Target, a DUF3467 domain-containing protein from Thermoprotei: MAECKVYRNMDVKRVVAFIPEGHKHVRILVEFSDSIIVLQEATVNSILRAYINVSFHPLRKACELILTKLTERKKDYAEYQHIESDRDEDEIIKDVMAICGADSG
Starting design, a nanobody numbered sequentially along its chain: QVQLQESGGGLVQAGGSLRLSCTTSGLISRILGVSWFRQAPGEEREFVGAISRFVDITDYADSVKGRFTISRDNAKNTFYLQMNSLKTEDTAVYYCAAKAPSPSNPYERILYWGQGTQVTVSS

Predicted complex (target, then binder):
């Protein structure tokens, strides 16, 4: 079962965008105090989309993107994308708070 | 910090059109988009619409959909509100706004407001 782990800004030691040798697509490496993750470009794009939707819009407070198999008969990897859910924003926030901190607020 | 200046307001007859501009200046690197609000006398500020700066995301209040269009010119750091088929109920002071870091807490994003421009629609 996945645990919720909260990294504060000071626990993020380094953020690196890079293109690995022999590849064409950007990755993002994030170095935390106790671990390192590397995110592929499609995931980075989804993170940016979610952030932009909330950060620029005066009335939005949540944006949930869910890995979704696109319709019928399409090929392989193009079949999966992160698509914005239809869930009410208050339900999304309540769900996230239940995972990471039911009474933290 | 971030400064916004509206222009283009004025008097127009119902059914007419008007184009407002919002020029952004200062520390604009952290602005991800602009929104338009309006306020009629005795009422609260009402959301009109918003456009993102770098991606193709727009949103409009139901009351203006199909009549108002928001656009941008990133080279001029300017955003536009094209208002068509104007009605007397569109009479208001129009404000542009942008989220950017707070001066007191740089990890918090708050709305910065322009001074407003008056739009008056006569019948």
């Amino acid at each position: 079962m996945a645990e919720c782990k909260v990294y504060r800004n000071m626990d993020v030691k380094r953020v690196v965008a890079f293109i690995p040798e022999g590849h064409k697509h950007v990755r993002i490496l994030v170095e935390f105090s106790d671990s390192i993750i590397v995110l592929q470009e499609a995931t980075v794009n989804s993170i940016l989309r979610a952030y932009i939707n909330v950060s620029f819009h005066p009335l939005r407070k949540a944006c949930e993107l869910i890995l979704t198999k696109l319709t019928e008969r399409k090929k392989d990897y193009a079949e999966y994308q992160h698509i914005e859910s239809d869930r009410d924003e208050d339900e999304i926030i309540k769900d996230v708070m239940a995972i990471c901190g039911a009474d933290s607020g | 910090q971030v400064q916004l200046q509206e222009s283009g307001g004025g008097l127009v007859q119902a059914g007419g059109s008007l184009r407002l501009s919002c020029t952004t200046s200062g520390l604009i690197s952290r602005i991800l988009g602009v929104s338009w609000f309006r306020q009629a006398p005795g009422e609260e500020r009402e959301f009109v619409g918003a456009i993102s700066r770098f991606v193709d995301i727009t949103d409009y209040a139901d009351s203006v959909k199909g009549r108002f269009t928001i656009s941008r010119d990133n080279a001029k750091n300017t955003f536009y509100l094209q208002m068509n088929s104007l009605k007397t109920e569109d009479t208001a002071v129009y404000y542009c706004a942008a989220k950017a870091p707070s001066p007191s807490n740089p990890y918090e994003r708050i709305l910065y407001w322009g001074q407003g421009t008056q739009v008056t629609v006569s019948s």

The structures and binding effects described here are all computed by models; none has been measured in an experiment.

### Step 1: S52->L

This mutation is in CDR2 of the binder. In the starting design, the small, polar S52 lies against the target's F56, a helix residue. Leucine is larger and purely hydrophobic.

The mutant is expected to be a weaker binder, so the starting design stays the current lead. The model gives no reliable placement for L52, so its contacts can't be read. The added bulk may fit poorly beside F56, though this is only an inference.

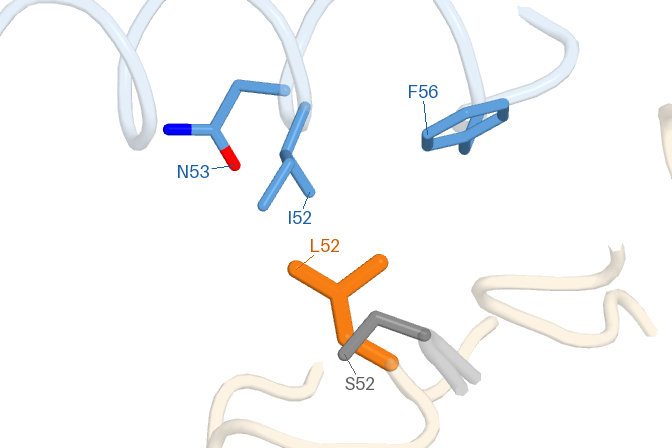
S52->L in close-up, with the old side chain in gray, the new one in orange and the target's I52, N53 and F56 in blue. Here and below, any dashes link polar atoms that lie close in one sampled model; the discussion ignores those that don't recur across predictions.

### Step 2: D59->N

D59, also in CDR2, hydrogen-bonds to the target's H57 and packs against it. H57 sits in the loop that follows the helix. Asparagine is close to aspartate in size but carries no charge.

Predicted binding is reduced, and the current lead is kept. N59 has no dependable position in the model. Since the two side chains are so similar in size, the lost negative charge is the likeliest reason.

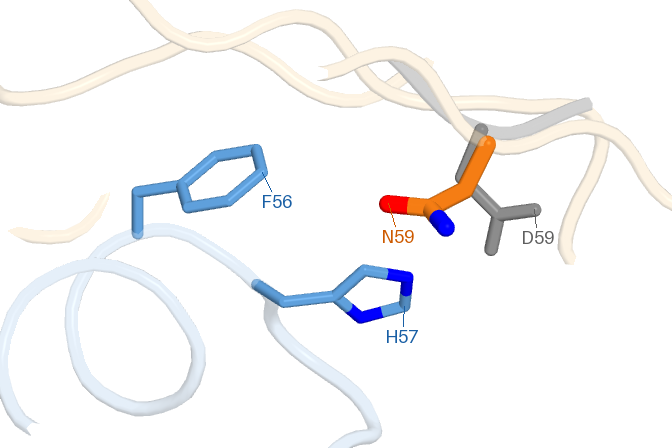
D59->N in close-up, with the target's F56 and H57.

### Step 3: V55->Y

V55 is a CDR2 residue whose one clear contact is with the target's I52, on the helix. The mutation replaces a small aliphatic side chain with a large aromatic one that also has a hydroxyl group.

Predicted binding is much stronger, and this design becomes the current lead. Y55 hydrogen-bonds to the target's N45 and packs on L48, R49 and I52. Nearby, the binder's F54 now packs on I52, while K99 loses its hydrogen bond to the backbone of V54. Tyrosine's size and mixed character probably suit this stretch of helix, which offers both polar and greasy side chains.

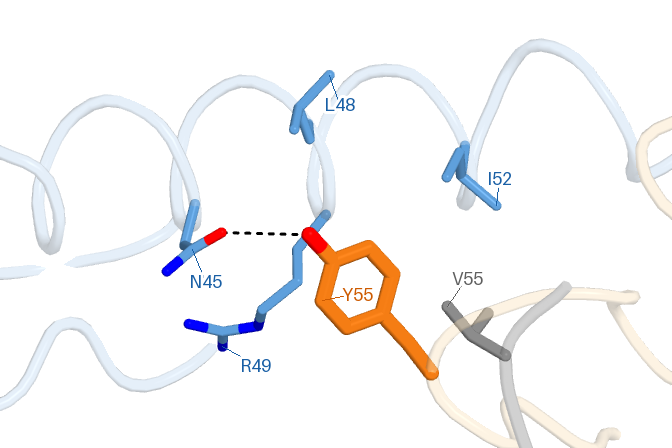
V55->Y in close-up, with the target's N45, L48, R49 and I52.

### Step 4: D59->L

The mutation returns to D59, which still hydrogen-bonds to and packs on the target's H57. Leucine is similar in bulk but has neither charge nor any polar group in its side chain.

The change is predicted to destabilize the complex strongly, and the Y55 design remains the current lead. No trustworthy pose emerges for L59. A side chain that can't hydrogen-bond presumably makes a poor partner for H57.

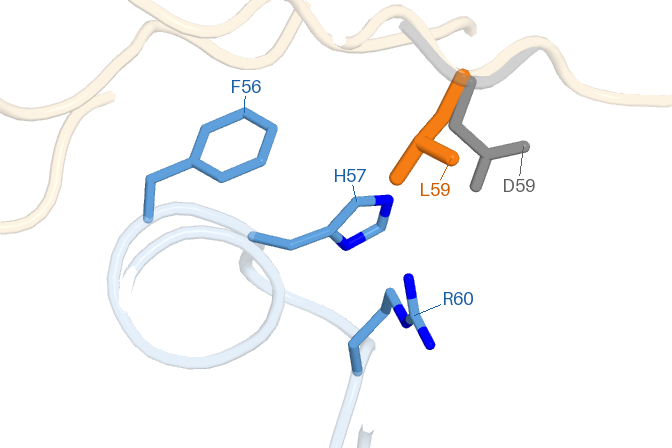
D59->L in close-up, with the variant laid onto the earlier design's pose and the target's F56, H57 and R60 shown.

### Step 5: D59->Y

Here the same aspartate, with the same hold on H57, gives way to tyrosine, which is much larger and uncharged but can still hydrogen-bond.

This mutant is expected to be a weaker binder, and the current lead doesn't change. The contacts alone would suggest otherwise: Y59 hydrogen-bonds to the target's N53 and R60 and packs on F56, H57 and R60, and the binder's K99 regains its bond to the backbone of V54. What Y59 shares with the other two replacements is the loss of the acidic group, which may outweigh the added contact.

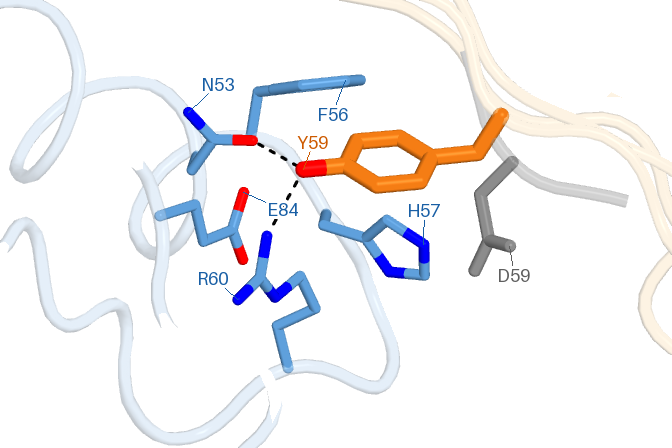
D59->Y in close-up, with the target's N53, F56, H57, R60 and E84.

### Step 6: L32->K with Y55->A

Two mutations arrive together. L32, in CDR1, packs on the target's Y51 and F56. Y55 hydrogen-bonds to N45 and packs on L48, R49 and I52. Lysine brings a positive charge to the first site, and alanine leaves only a stub at the second.

Predicted binding is far weaker, so neither mutation is carried forward. Neither new side chain is placed with confidence. Charge beside two aromatic residues and the loss of a large side chain could both contribute, and the pair can't be separated.

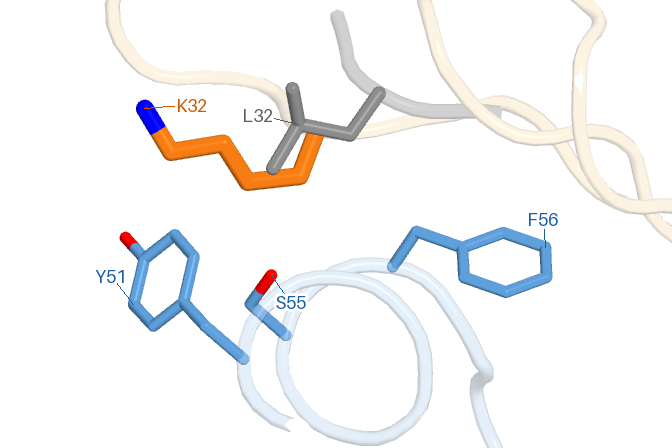
L32->K in close-up, with the target's Y51, S55 and F56.

### Step 7: R109->L

R109 lies in CDR3 and, in the current lead, has only light contact with the target's Y51 and S55. Leucine removes its positive charge and its ability to hydrogen-bond.

The complex is predicted to be destabilized by a large margin, and R109 stays. L109 has no settled position in the model. The lost polarity may matter next to Y51 and S55, but such slight contacts don't explain an effect of this size.

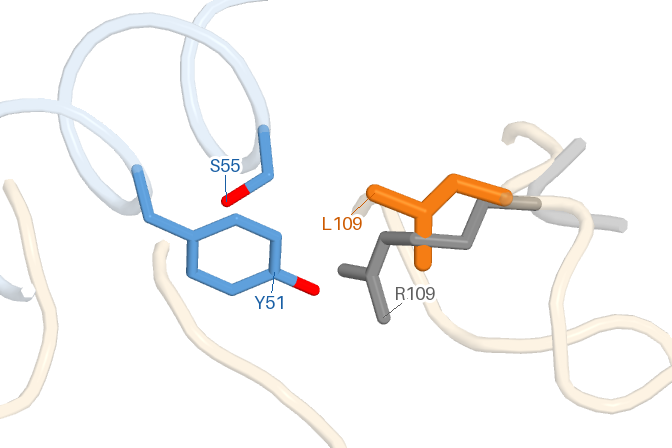
R109->L in close-up, with the target's Y51 and S55.

### Step 8: L32->I with Y55->K

Both positions from step 6 change again. L32 still packs on Y51 and F56, and Y55 still holds N45, L48, R49 and I52. Isoleucine is a mild change of shape, whereas lysine swaps an aromatic ring for a flexible, positively charged chain.

The double mutant is expected to be a much weaker binder, and the current lead stands. The model is unsure where either new side chain goes. A lysine close to the target's R49 would place like charges together, a plausible part of the loss, though the contribution of I32 is unknown.

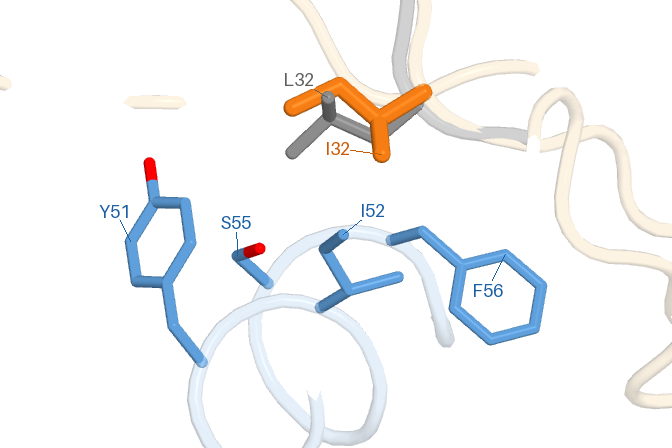
L32->I in close-up, with the variant laid onto the earlier design's pose and the target's Y51, I52, S55 and F56 shown.

### Step 9: A50->H with Y55->M

A50, in CDR2, is a small residue resting on the target's F56, and histidine is considerably bulkier. At position 55, methionine keeps some length but gives up the ring and the hydroxyl.

Predicted binding is sharply reduced, and both mutations are dropped. H50 packs on H57 and P58, and R109 gains a hydrogen bond to Y51 and packing on S55. Against that, M55 keeps only R49, L32 loses Y51, S52 loses F56 and F54 loses I52. The shrunken contact at position 55 is a likely factor, but the two mutations were not tested apart.

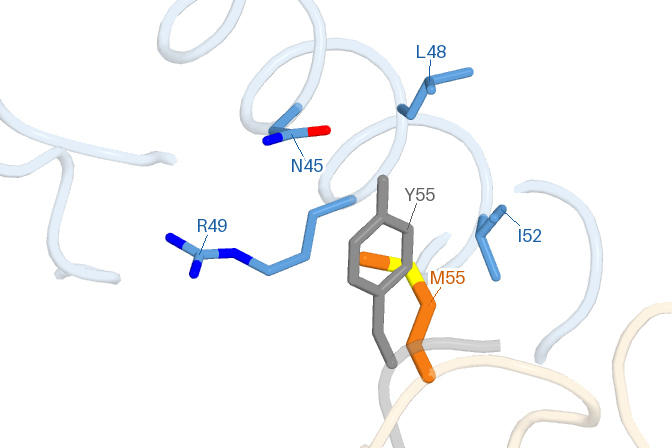
Y55->M in close-up, with the target's N45, L48, R49 and I52.

### Step 10: V34->I

V34 is a CDR1 residue that only grazes the target's F56. Isoleucine is slightly larger and equally hydrophobic.

Predicted binding is essentially unchanged, and the current lead keeps V34. I34 grazes F56 just as its predecessor did, which fits such a conservative swap at the margin of the interface.

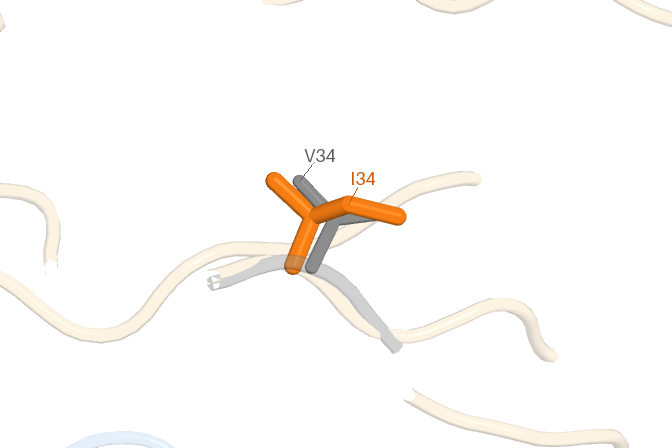
V34->I in close-up, where no target residue is close enough to be drawn.

### Step 11: I57->D with A100->S

I57, in CDR2, packs on the target's I52, N53 and F56. A100, in CDR3, has no steady contact with the target. The first mutation exchanges a greasy side chain for an acidic one, and the second adds a small hydroxyl.

The double mutant is expected to be a stronger binder and becomes the current lead with both mutations. D57 forms a salt bridge with R49 and a hydrogen bond to N53, although it also sits near the like-charged E84. S100 still has no steady contact. L32 shifts from F56 to I52, Y55 adds a hydrogen bond to the backbone of N45, F54 loses I52 and L111 loses P58. Pairing with R49 is a reasonable explanation, but this step alone doesn't divide the credit.

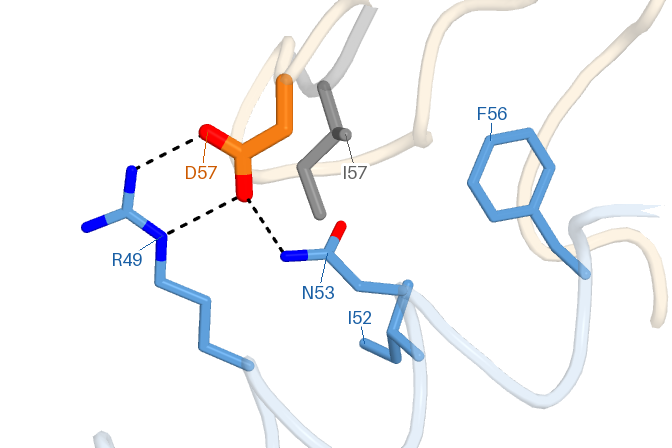
I57->D in close-up, with the target's R49, I52, N53 and F56.

### Step 12: D57->G

The new D57 is now mutated by itself, with S100 left in place. Glycine has no side chain with which to replace the salt bridge to R49 or the hydrogen bond to N53.

Predicted binding is far weaker, so D57 stays. G57 merely brushes F56. L32 regains F56, but Y55 loses its hydrogen bonds to N45 and K99 no longer packs on F56. The loss of the acidic side chain is the probable cause, which supports D57 as a real contributor to the current lead.

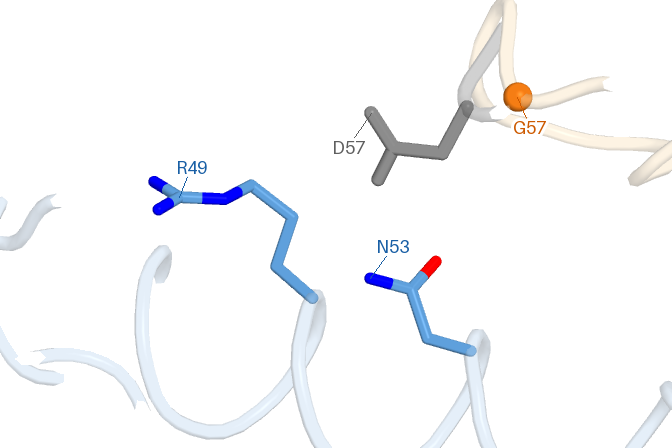
D57->G in close-up, with the target's R49 and N53.

### Step 13: A50->R with K99->D

A50 packs on F56. K99, in CDR3, hydrogen-bonds to the backbone of the target's S55 and H57 and also packs on F56. One mutation puts a long, charged side chain where a small one sat, and the other reverses a charge.

The pair is predicted to destabilize the complex heavily, and the current lead is retained. Neither R50 nor D99 has a reliable pose. Aspartate is shorter than lysine and can't donate the same hydrogen bonds, which may explain part of the loss, while the share due to R50 remains open.

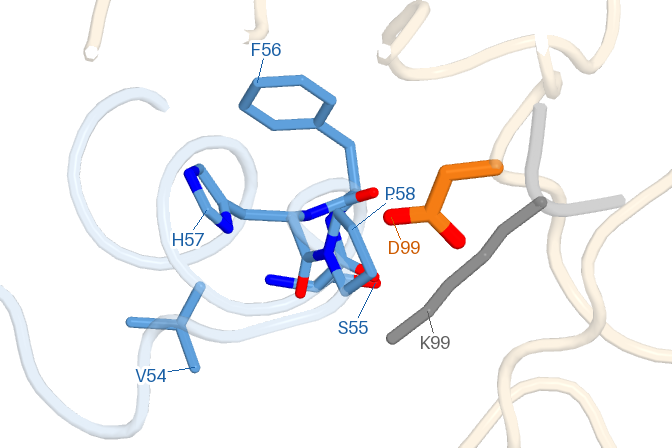
K99->D in close-up, with the variant laid onto the earlier design's pose and the target's V54, S55, F56, H57 and P58 shown.

### Step 14: V34->L with Y55->V

V34 still only grazes F56. Y55 hydrogen-bonds to N45, through both its side chain and its backbone, and packs on N45, R49 and I52. Valine restores the starting residue at position 55.

Predicted binding is much weaker, and neither mutation is kept. L34 touches F56 as lightly as before, while V55 packs only on R49. F54 regains I52 and L111 regains P58, but L32 loses I52. The loss of tyrosine's contacts is the likelier reason, though L34 was not tested alone.

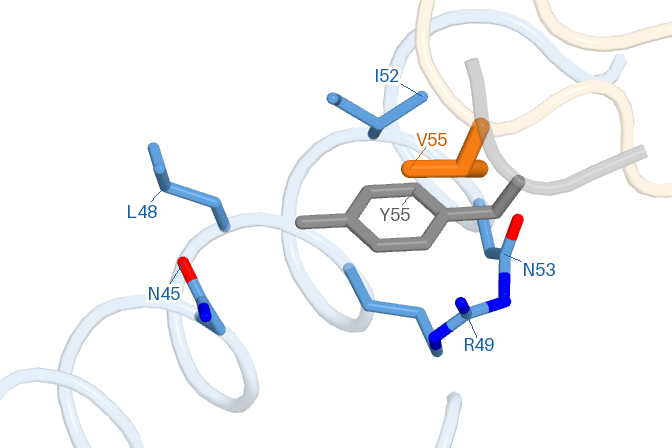
Y55->V in close-up, with the target's N45, L48, R49, I52 and N53.

### Step 15: I51->L with R109->N

I51, in CDR2, makes slight contact with F56, and R109 makes slight contact with Y51 and S55. Leucine is a near match for isoleucine, while asparagine is shorter than arginine and uncharged.

This design is expected to be a weaker binder, and the current lead holds. L51 behaves like I51, N109 has no steady contact, and K99 loses its hydrogen bond to the backbone of H57. Asparagine's shorter reach may be to blame, but the two mutations remain entangled.

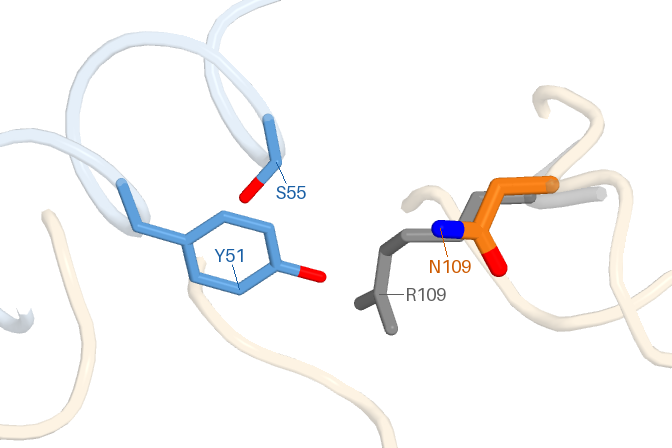
R109->N in close-up, with the target's Y51 and S55.

### Step 16: G33->M

G33, in CDR1, barely meets the target's F56. Methionine adds a long, flexible, hydrophobic side chain where there was none.

Predicted binding is improved, and the mutation is carried forward. M33 packs on I52, N53, F56 and H57. L32 and R109 also gain F56, and L111 regains P58, while A50 and S52 lose F56 and Y55 gives up its bond to the backbone of N45. The extra hydrophobic surface probably suits this patch.

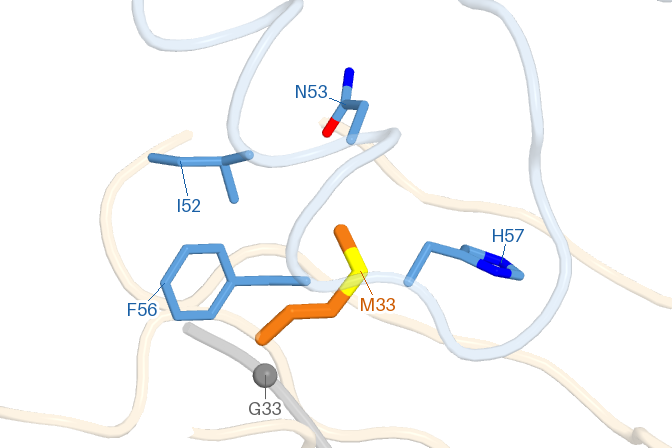
G33->M in close-up, with the target's I52, N53, F56 and H57.

### The final lead

The step 16 design is the overall best, with predicted binding far stronger than the starting design's. It carries G33->M, V55->Y, I57->D and A100->S, and its modelled interface is moderately confident.

Final design: QVQLQESGGGLVQAGGSLRLSCTTSGLISRILMVSWFRQAPGEEREFVGAISRFYDDTDYADSVKGRFTISRDNAKNTFYLQMNSLKTEDTAVYYCAAKSPSPSNPYERILYWGQGTQVTVSS

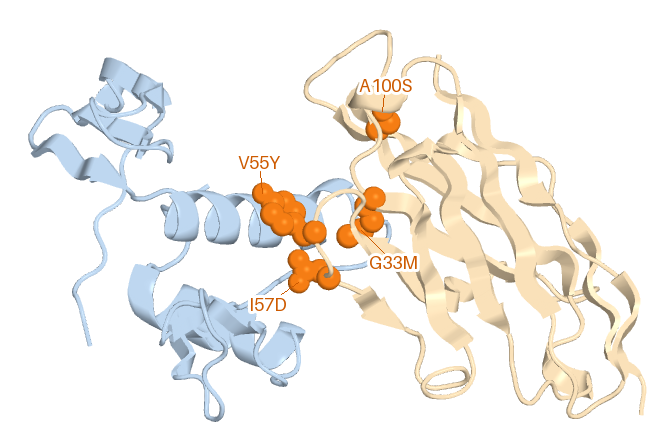
The whole final complex, with the target in pale blue, the binder in pale orange and the side chains that differ from the start as orange spheres.

### What this target wants from a binder

The predictions favor a binder that covers the target's helix from N45 to F56 and the loop just after it, with a different kind of side chain for each part.

Position 55 has the strongest case. Tyrosine, reaching N45, L48, R49 and I52, far outperforms valine in a direct comparison. Alanine, lysine, methionine and valine all fared much worse later, though always alongside a second mutation. Acidic side chains are favored at two places. D57 pairs with R49, and removing it alone is costly even though E84 is close by. D59 faces H57, and asparagine, leucine and tyrosine each weaken predicted binding there, leucine most of all.

Around I52 and F56, hydrophobic contact helps: M33 improves on glycine, and L32 packs on both residues. The alternatives to L32 were only tried with changes at position 55, so its own importance is unsettled. In CDR3, arginine is favored at 109, where leucine alone is very damaging. K99 looks useful for its hydrogen bond to the backbone of H57, but it was only tested together with A50.

The predictions advise against leucine at 52, and give reason for caution about bulky residues at 50, which were seen only in pairs. Position 34 tolerates isoleucine without gain, and the effect of S100 was never isolated. Contact count is a poor guide by itself, as Y59 shows: it touches more of the target than D59 and is still predicted to bind less well.